Interviewer: This site on thioredoxin from Enterobacterales mixes exposed hydrophobic side chains with acids and amides, so a binder has to cover greasy surface while accommodating polar groups that water would otherwise satisfy. Our binder is a nanobody, numbered sequentially along its chain rather than by an antibody scheme.

The target is: MNKIIELTDQNFEEQVLNSKSFFLVDFWAQWCNPCKILAPILEEISKEYSNKVIVGKLNIEENPNTAPVYSIRSIPTLLLFNNSEVLATKVGAVSKLELKEFLDENIN

The starting nanobody is: QLQLVESGGGLVQAGGSMRLSCAASRNIIAYVMGWHRQAPGKQRELVAKIIKGYTEYADSVKGRFTISRDNTKNTVYLQMNSLKVEDTAVYYCAAYSLRTGETYWGQGTQVTVSS

This is the structural model for those sequences.
């Protein structure tokens, strides 16, 4: 059904910037423990919001080119995209409720 | 190889306006386009960048400068309003590839703001 898209420096434009949908991007790294806490929450959200938002993850160690473009200073950071624009940013690990509120506030 | 050519620089009075243009030798739709500047004795600094509809500006130019692009002409613009003497610098156009991490630079155009 829906799954979290693996984003890379090579596919970011086609997957995120050219997307016709709202797109939530999680910037993460293997060494980041709060990122690991967020991961299962993102899995749940991707299913519940499958008709409203596409969810993707970009590993900043394996893909060093994209995060600097968006001035990402810490991880995890969530960027919500629409029409190639960053609509909203959420820094840090968040609860499922906080993430749902973040999405509902920005996707209307 | 992508080539970038800046134009539109010159001498302008403080408080005035100027528009810089950057013509690309190839399609720029897939690049992060940007303007950087370097004043005498200083490091080159980012002024503005644009990727699709997303823009960012240096704090020193917010509200005064606007970056835009015309993909049909492979051209990027920097509209500079309310110019200050401290805006005096060589302005460089840059194209950055997310896919390769490479940056292509133009030759630069001089902007001089006189009081």

How do they meet?

Designer: The structures and binding effects I describe, however plausible, are computed and not measured. The binder's CDR2 region lies against target residues including Glu13, Leu17, Tyr70, Ser84 and Val86. Its CDR3 loop reaches the target's Gln10, Asn65 and Val69, and CDR1 also touches Val69.

Interviewer: The first candidate swaps Lys52 to Leu in CDR2 and Tyr96 to Leu in CDR3. On the target, the lysine forms a salt bridge with Glu13, hydrogen-bonds to Asn18 and touches Leu17 and Ser84, while the tyrosine meets Val69 and the Asn65 backbone. Is the pair harmful or helpful to the complex?

Designer: Harmful, by prediction. No reliable pose emerges. Leucine cannot make either residue's polar side-chain bonds, which may explain it, but the two effects cannot be separated.

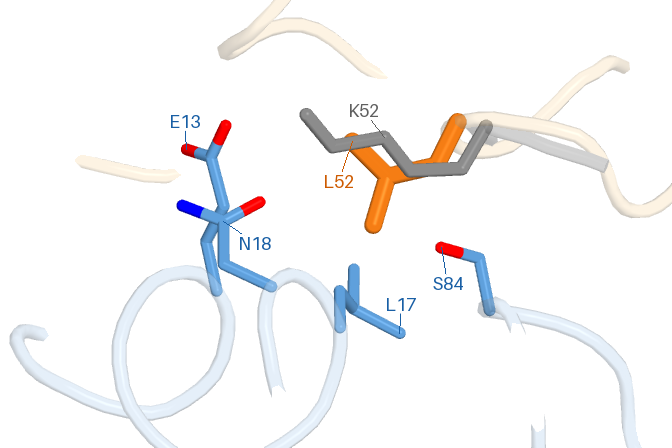
Lys52 to Leu, overlaid on the earlier pose, with the old side chain gray, the new one orange, and target Glu13, Leu17, Asn18 and Ser84 blue. Each close-up shows one of several predicted models, with close polar atoms joined by dashes; the text counts only contacts that most of the models share.

Interviewer: Gly101 in CDR3 only grazes the target's Asn65. Is Gly101 to Pro favourable or unfavourable for binding?

Designer: Unfavourable in the model, which cannot place this binder with confidence. So faint a contact explains little; proline may restrict a backbone that needs glycine's freedom.

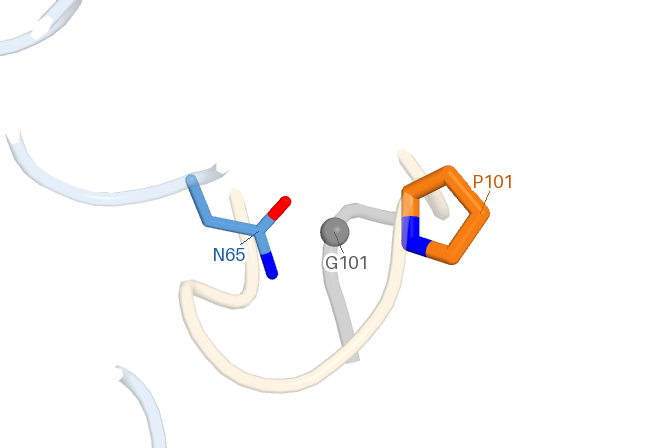
Gly101 to Pro, overlaid on the earlier pose beside target Asn65.

Interviewer: Arg99 in CDR3 hydrogen-bonds through its backbone to the target's Gln10. Is Arg99 to Thr harmful or helpful?

Designer: Harmful, apparently, and the predicted pose is uncertain. Threonine has the same backbone groups, so that bond alone does not account for the result.

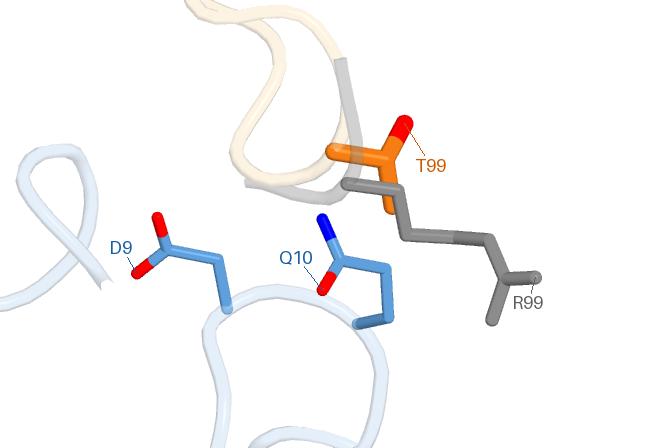
Arg99 to Thr near target Asp9 and Gln10.

Interviewer: With that same bond to Gln10 in place, what's Arg99 to Tyr likely to do to binding?

Designer: Likely diminish it. The model finds no convincing arrangement. Bulk is apparently no substitute for arginine, whose charge or flexibility may matter.

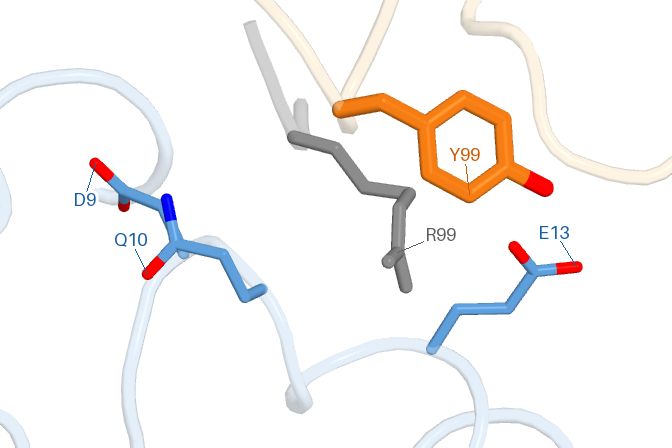
Arg99 to Tyr, overlaid on the earlier pose near target Asp9, Gln10 and Glu13.

Interviewer: Take Gly53 to Ala in CDR2 with Thr100 to Leu in CDR3. The glycine skims the target's Ser84 and Glu85, and the threonine skims Asn65. Does this candidate bind better or worse than the running best, still the starting design?

Designer: Better, as predicted, so both swaps carry forward. Ala53 rests against Glu85, while Leu100 still hardly reaches Asn65. Elsewhere, binder Arg99 gains packing against Gln10, and binder Lys49 loses its packing against Val69. The added methyl at 53 may supply useful contact, but neither swap can take the credit alone.

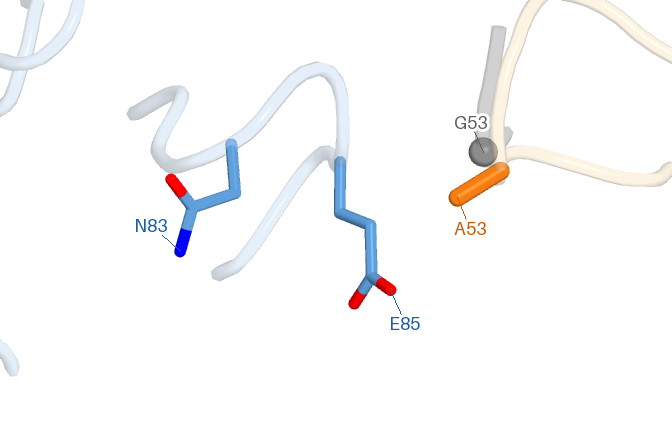
Gly53 to Ala beside target Asn83 and Glu85.

Interviewer: Arg99 now lies against the target's Gln10 as well as bonding to it. Does Arg99 to Asp favour or disfavour binding?

Designer: It strongly disfavours predicted binding, and leaves no trustworthy pose. A reasonable inference is that a negative charge is repelled by the target's nearby Asp9 and Glu13.

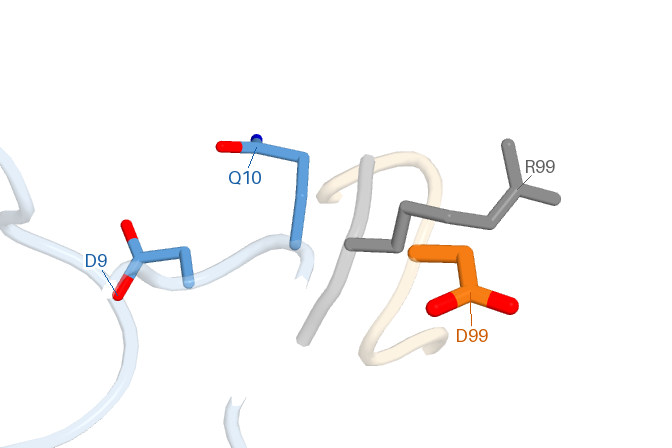
Arg99 to Asp, overlaid on the earlier pose near target Asp9 and Gln10.

Interviewer: Tyr96 currently hydrogen-bonds to the target's Asn65 and leans on both it and Val69. Does Tyr96 to His harm or help the complex?

Designer: It is predicted to harm it greatly. The binder's placement becomes doubtful. Histidine's smaller, more polar ring probably covers the valine less well and may fall short of Asn65.

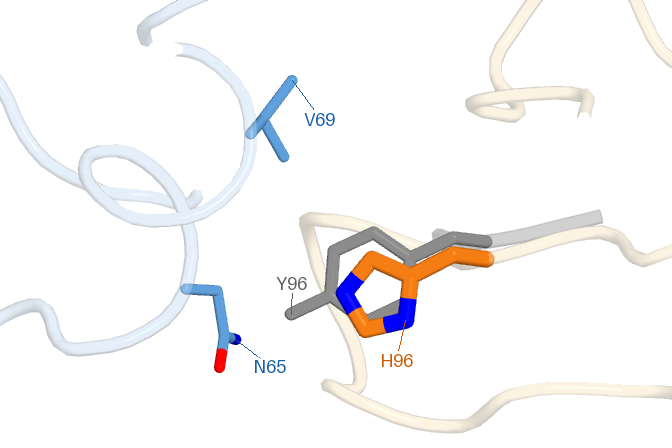
Tyr96 to His beside target Asn65 and Val69.

Interviewer: Tyr54 in CDR2 sits against the target's Tyr70 and Val86. Would Tyr54 to Phe be favourable or unfavourable?

Designer: Unfavourable, as computed. Phenylalanine keeps both contacts, so they do not explain the drop. The hydroxyl seems to contribute something beyond that packing.

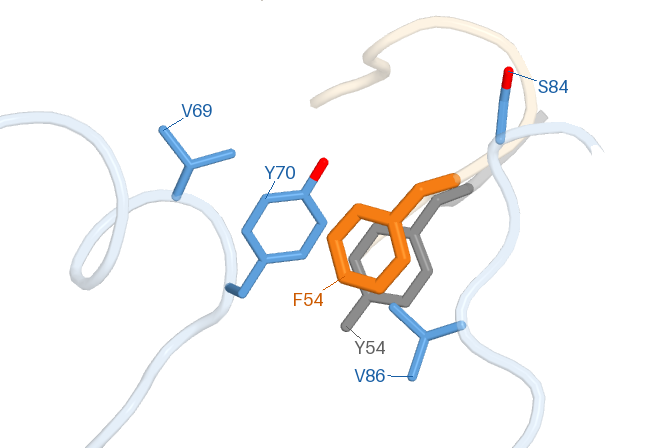
Tyr54 to Phe among target Val69, Tyr70, Ser84 and Val86.

Interviewer: Lys52 still has its salt bridge to the target's Glu13 and its hydrogen bond to Asn18. Is Lys52 to Gln, by itself, harmful or helpful?

Designer: Very harmful, it appears, with no dependable pose predicted. Glutamine can hydrogen-bond but is shorter and uncharged, which suggests that reaching Glu13 with a positive charge matters.

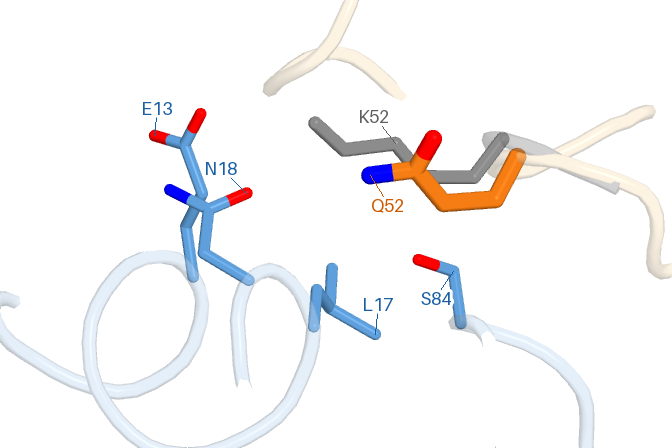
Lys52 to Gln among target Glu13, Leu17, Asn18 and Ser84.

Interviewer: Ala53 touches the target's Glu85. What's Ala53 to Arg likely to do to binding?

Designer: Likely enhance it, by a large predicted margin, and this becomes the running best. Arg53 forms a salt bridge with Glu85, hydrogen-bonds to the target's backbone at Asn83, and lies along Asn83, Ser84 and Glu85. Its long chain and charged tip probably suit a stretch offering both an acid and a backbone acceptor.

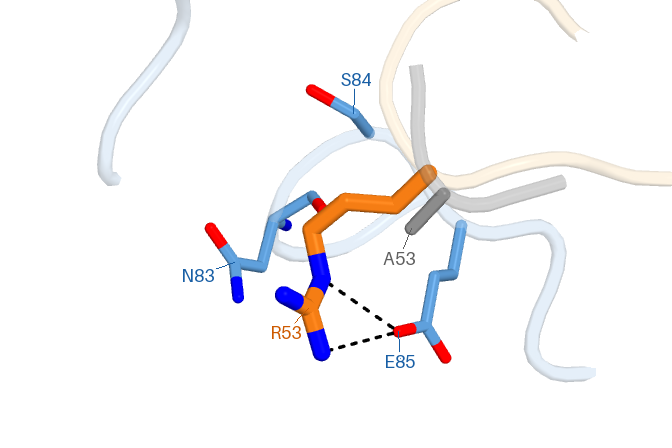
Ala53 to Arg beside target Asn83, Ser84 and Glu85.

Interviewer: With that arginine spanning Asn83 to Glu85, does Arg53 to Thr leave binding better or worse than the running best?

Designer: Far worse in the prediction, which settles on no clear pose. Threonine presumably lacks both the reach and the charge for those interactions.

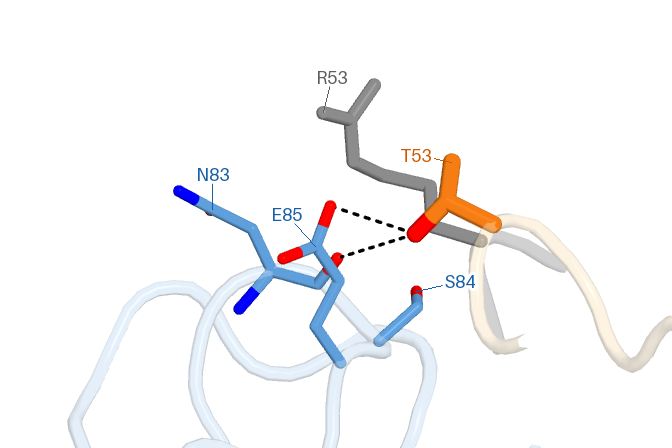
Arg53 to Thr beside target Asn83, Ser84 and Glu85.

Interviewer: Leu100 just brushes the target's Asn65. Does Leu100 to Phe favour or disfavour binding?

Designer: It does neither in the model, so leucine stays. Phenylalanine makes the same marginal contact, and probably neither side chain has much target surface to cover.

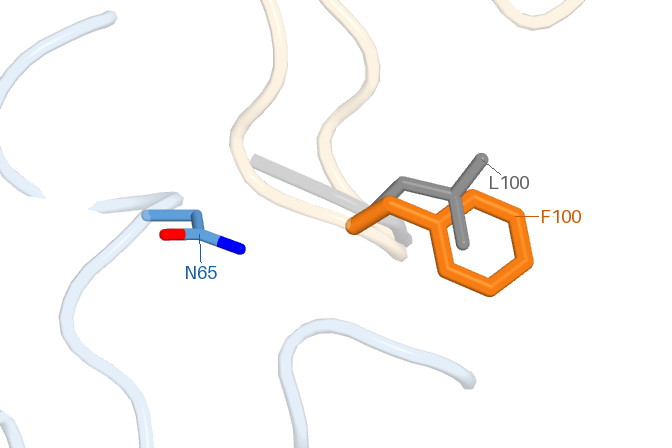
Leu100 to Phe near target Asn65.

Interviewer: Consider Arg53 to Phe with Leu98 to His. The arginine engages the target's Asn83, Ser84 and Glu85. Leu98, in CDR3, touches target Thr66 and bonds through its own backbone to Asn65. Is the combination harmful or helpful to the complex?

Designer: Severely harmful, by prediction, with no credible pose. Phenylalanine cannot form the salt bridge, and histidine makes a hydrophobic contact more polar. Either or both could be responsible.

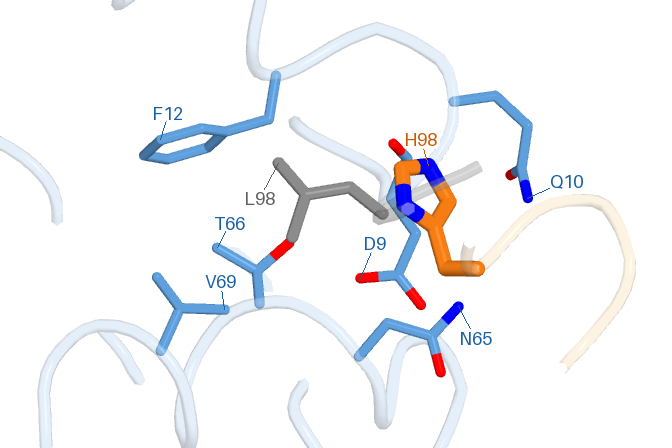
Leu98 to His, overlaid on the earlier pose near target Asp9, Gln10, Phe12, Asn65, Thr66 and Val69.

Interviewer: From those same contacts with Thr66 and Asn65, is Leu98 to Ile favourable or unfavourable for binding?

Designer: Favourable, as modelled, and it joins the running best. Ile98 keeps the backbone bond and nestles against the target's Asp9, Asn65, Thr66 and Val69. Binder Arg99 also gains a salt bridge with Glu13, although binder Tyr96 loses its packing against Asn65. Leucine and isoleucine are isomers, so shape is the likely cause: branching nearer the backbone seems to fit this surface better.

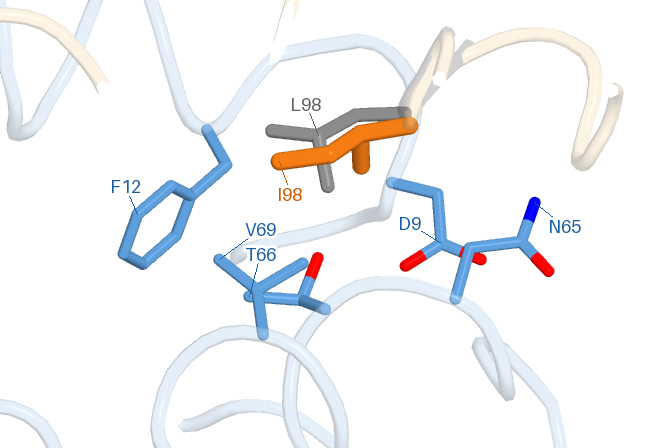
Leu98 to Ile among target Asp9, Phe12, Asn65, Thr66 and Val69.

Interviewer: Arg99 now holds the target's Glu13 as well as Gln10. In this setting, is Arg99 to Tyr harmful or helpful?

Designer: Very harmful, according to the prediction. Tyr99 finds no consistent partner, and binder Arg53 loses its contacts with Asn83 and Ser84. Losses in another loop suggest that the whole binder shifts.

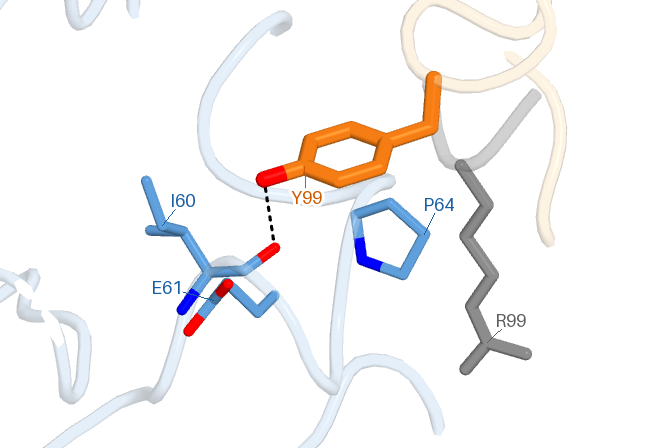
Arg99 to Tyr, with the earlier binder overlaid on the new pose and target Ile60, Glu61 and Pro64 drawn.

Interviewer: Tyr96 now rests only on the target's Val69. What's Tyr96 to Ser likely to do?

Designer: It is expected to diminish binding. Ser96 makes no lasting contact, and the salt bridge from Arg99 to Glu13 disappears. The large ring may both cover the valine and help position CDR3.

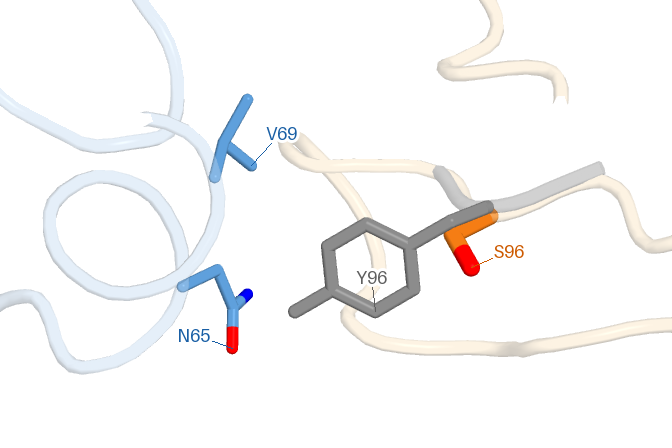
Tyr96 to Ser beside target Asn65 and Val69.

Interviewer: Suppose we pair Lys52 to Phe with Arg53 to Gly. These residues form salt bridges with the target's Glu13 and Glu85 respectively, besides their hydrogen bonds and packing. Is binding better or worse than with the running best?

Designer: Far worse, as computed, and the pose is unresolved. Losing both positive charges is a plausible cause, consistent with the single swaps at these positions, though their shares here are unknown.

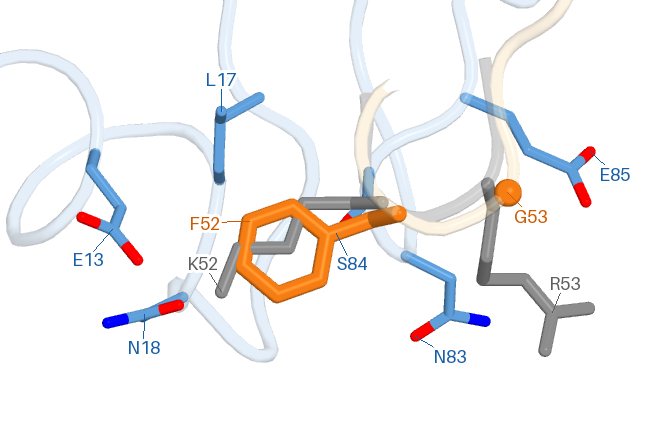
Lys52 to Phe and Arg53 to Gly, overlaid on the earlier pose near target Glu13, Leu17, Asn18, Asn83, Ser84 and Glu85.

Interviewer: Arg99 still contacts the target's Gln10 and Glu13. Does Arg99 to Asn favour or disfavour binding?

Designer: It disfavours binding in the model. Asn99 preserves the backbone bond and the packing at Gln10 but lacks the salt bridge, which points to a role for arginine's charge and reach.

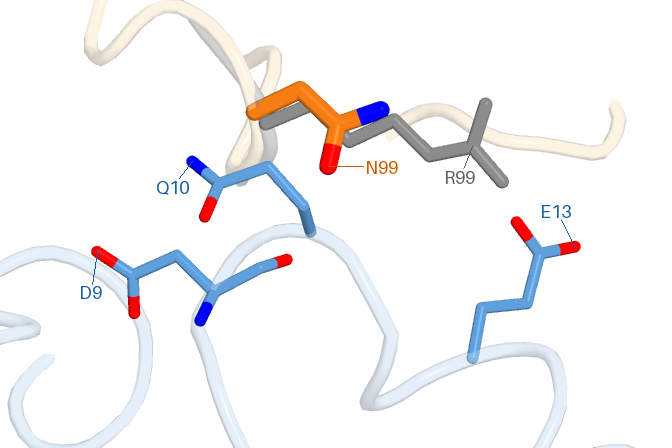
Arg99 to Asn near target Asp9, Gln10 and Glu13.

Interviewer: Which candidate is best overall?

Designer: The one carrying Gly53 to Arg, Leu98 to Ile and Thr100 to Leu, relative to the start. It is predicted to bind far better than the starting design, with a confidently modelled interface.

Its sequence is: QLQLVESGGGLVQAGGSMRLSCAASRNIIAYVMGWHRQAPGKQRELVAKIIKRYTEYADSVKGRFTISRDNTKNTVYLQMNSLKVEDTAVYYCAAYSIRLGETYWGQGTQVTVSS

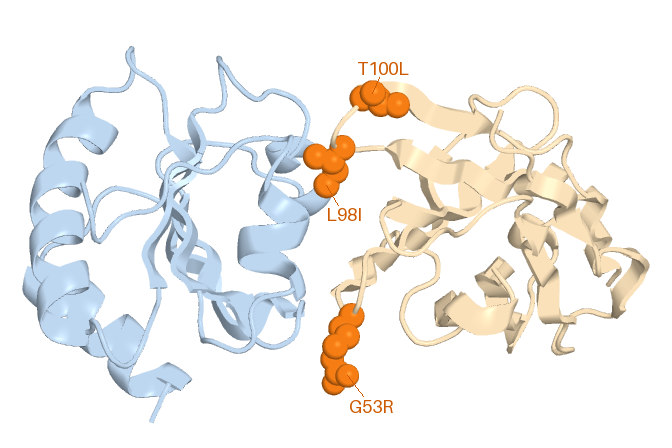
The whole final complex, with the target pale blue, the binder pale orange, and side chains that differ from the start as orange spheres.

Interviewer: What does this target want from a binder?

Designer: The predictions favour long, positively charged side chains facing its acids: the binder's Lys52 and Arg99 at Glu13, and Arg53 at Glu85. They also favour well-shaped hydrophobic cover. That means isoleucine over leucine at 98, beside target Thr66 and Val69, and tyrosines at 96 against Val69 and at 54 against Tyr70 and Val86.

The binder's Val32 and Ile51 add packing, and Lys49 and Glu56 add hydrogen bonds, but no candidate varies them. Position 100 hardly meets the target and takes leucine or phenylalanine about equally.

The predictions argue against neutral replacements for the basic residues at 52, 53 and 99, and strongly against aspartate at 99. They also discourage smaller side chains at 96, removing the hydroxyl at 54, and proline at 101.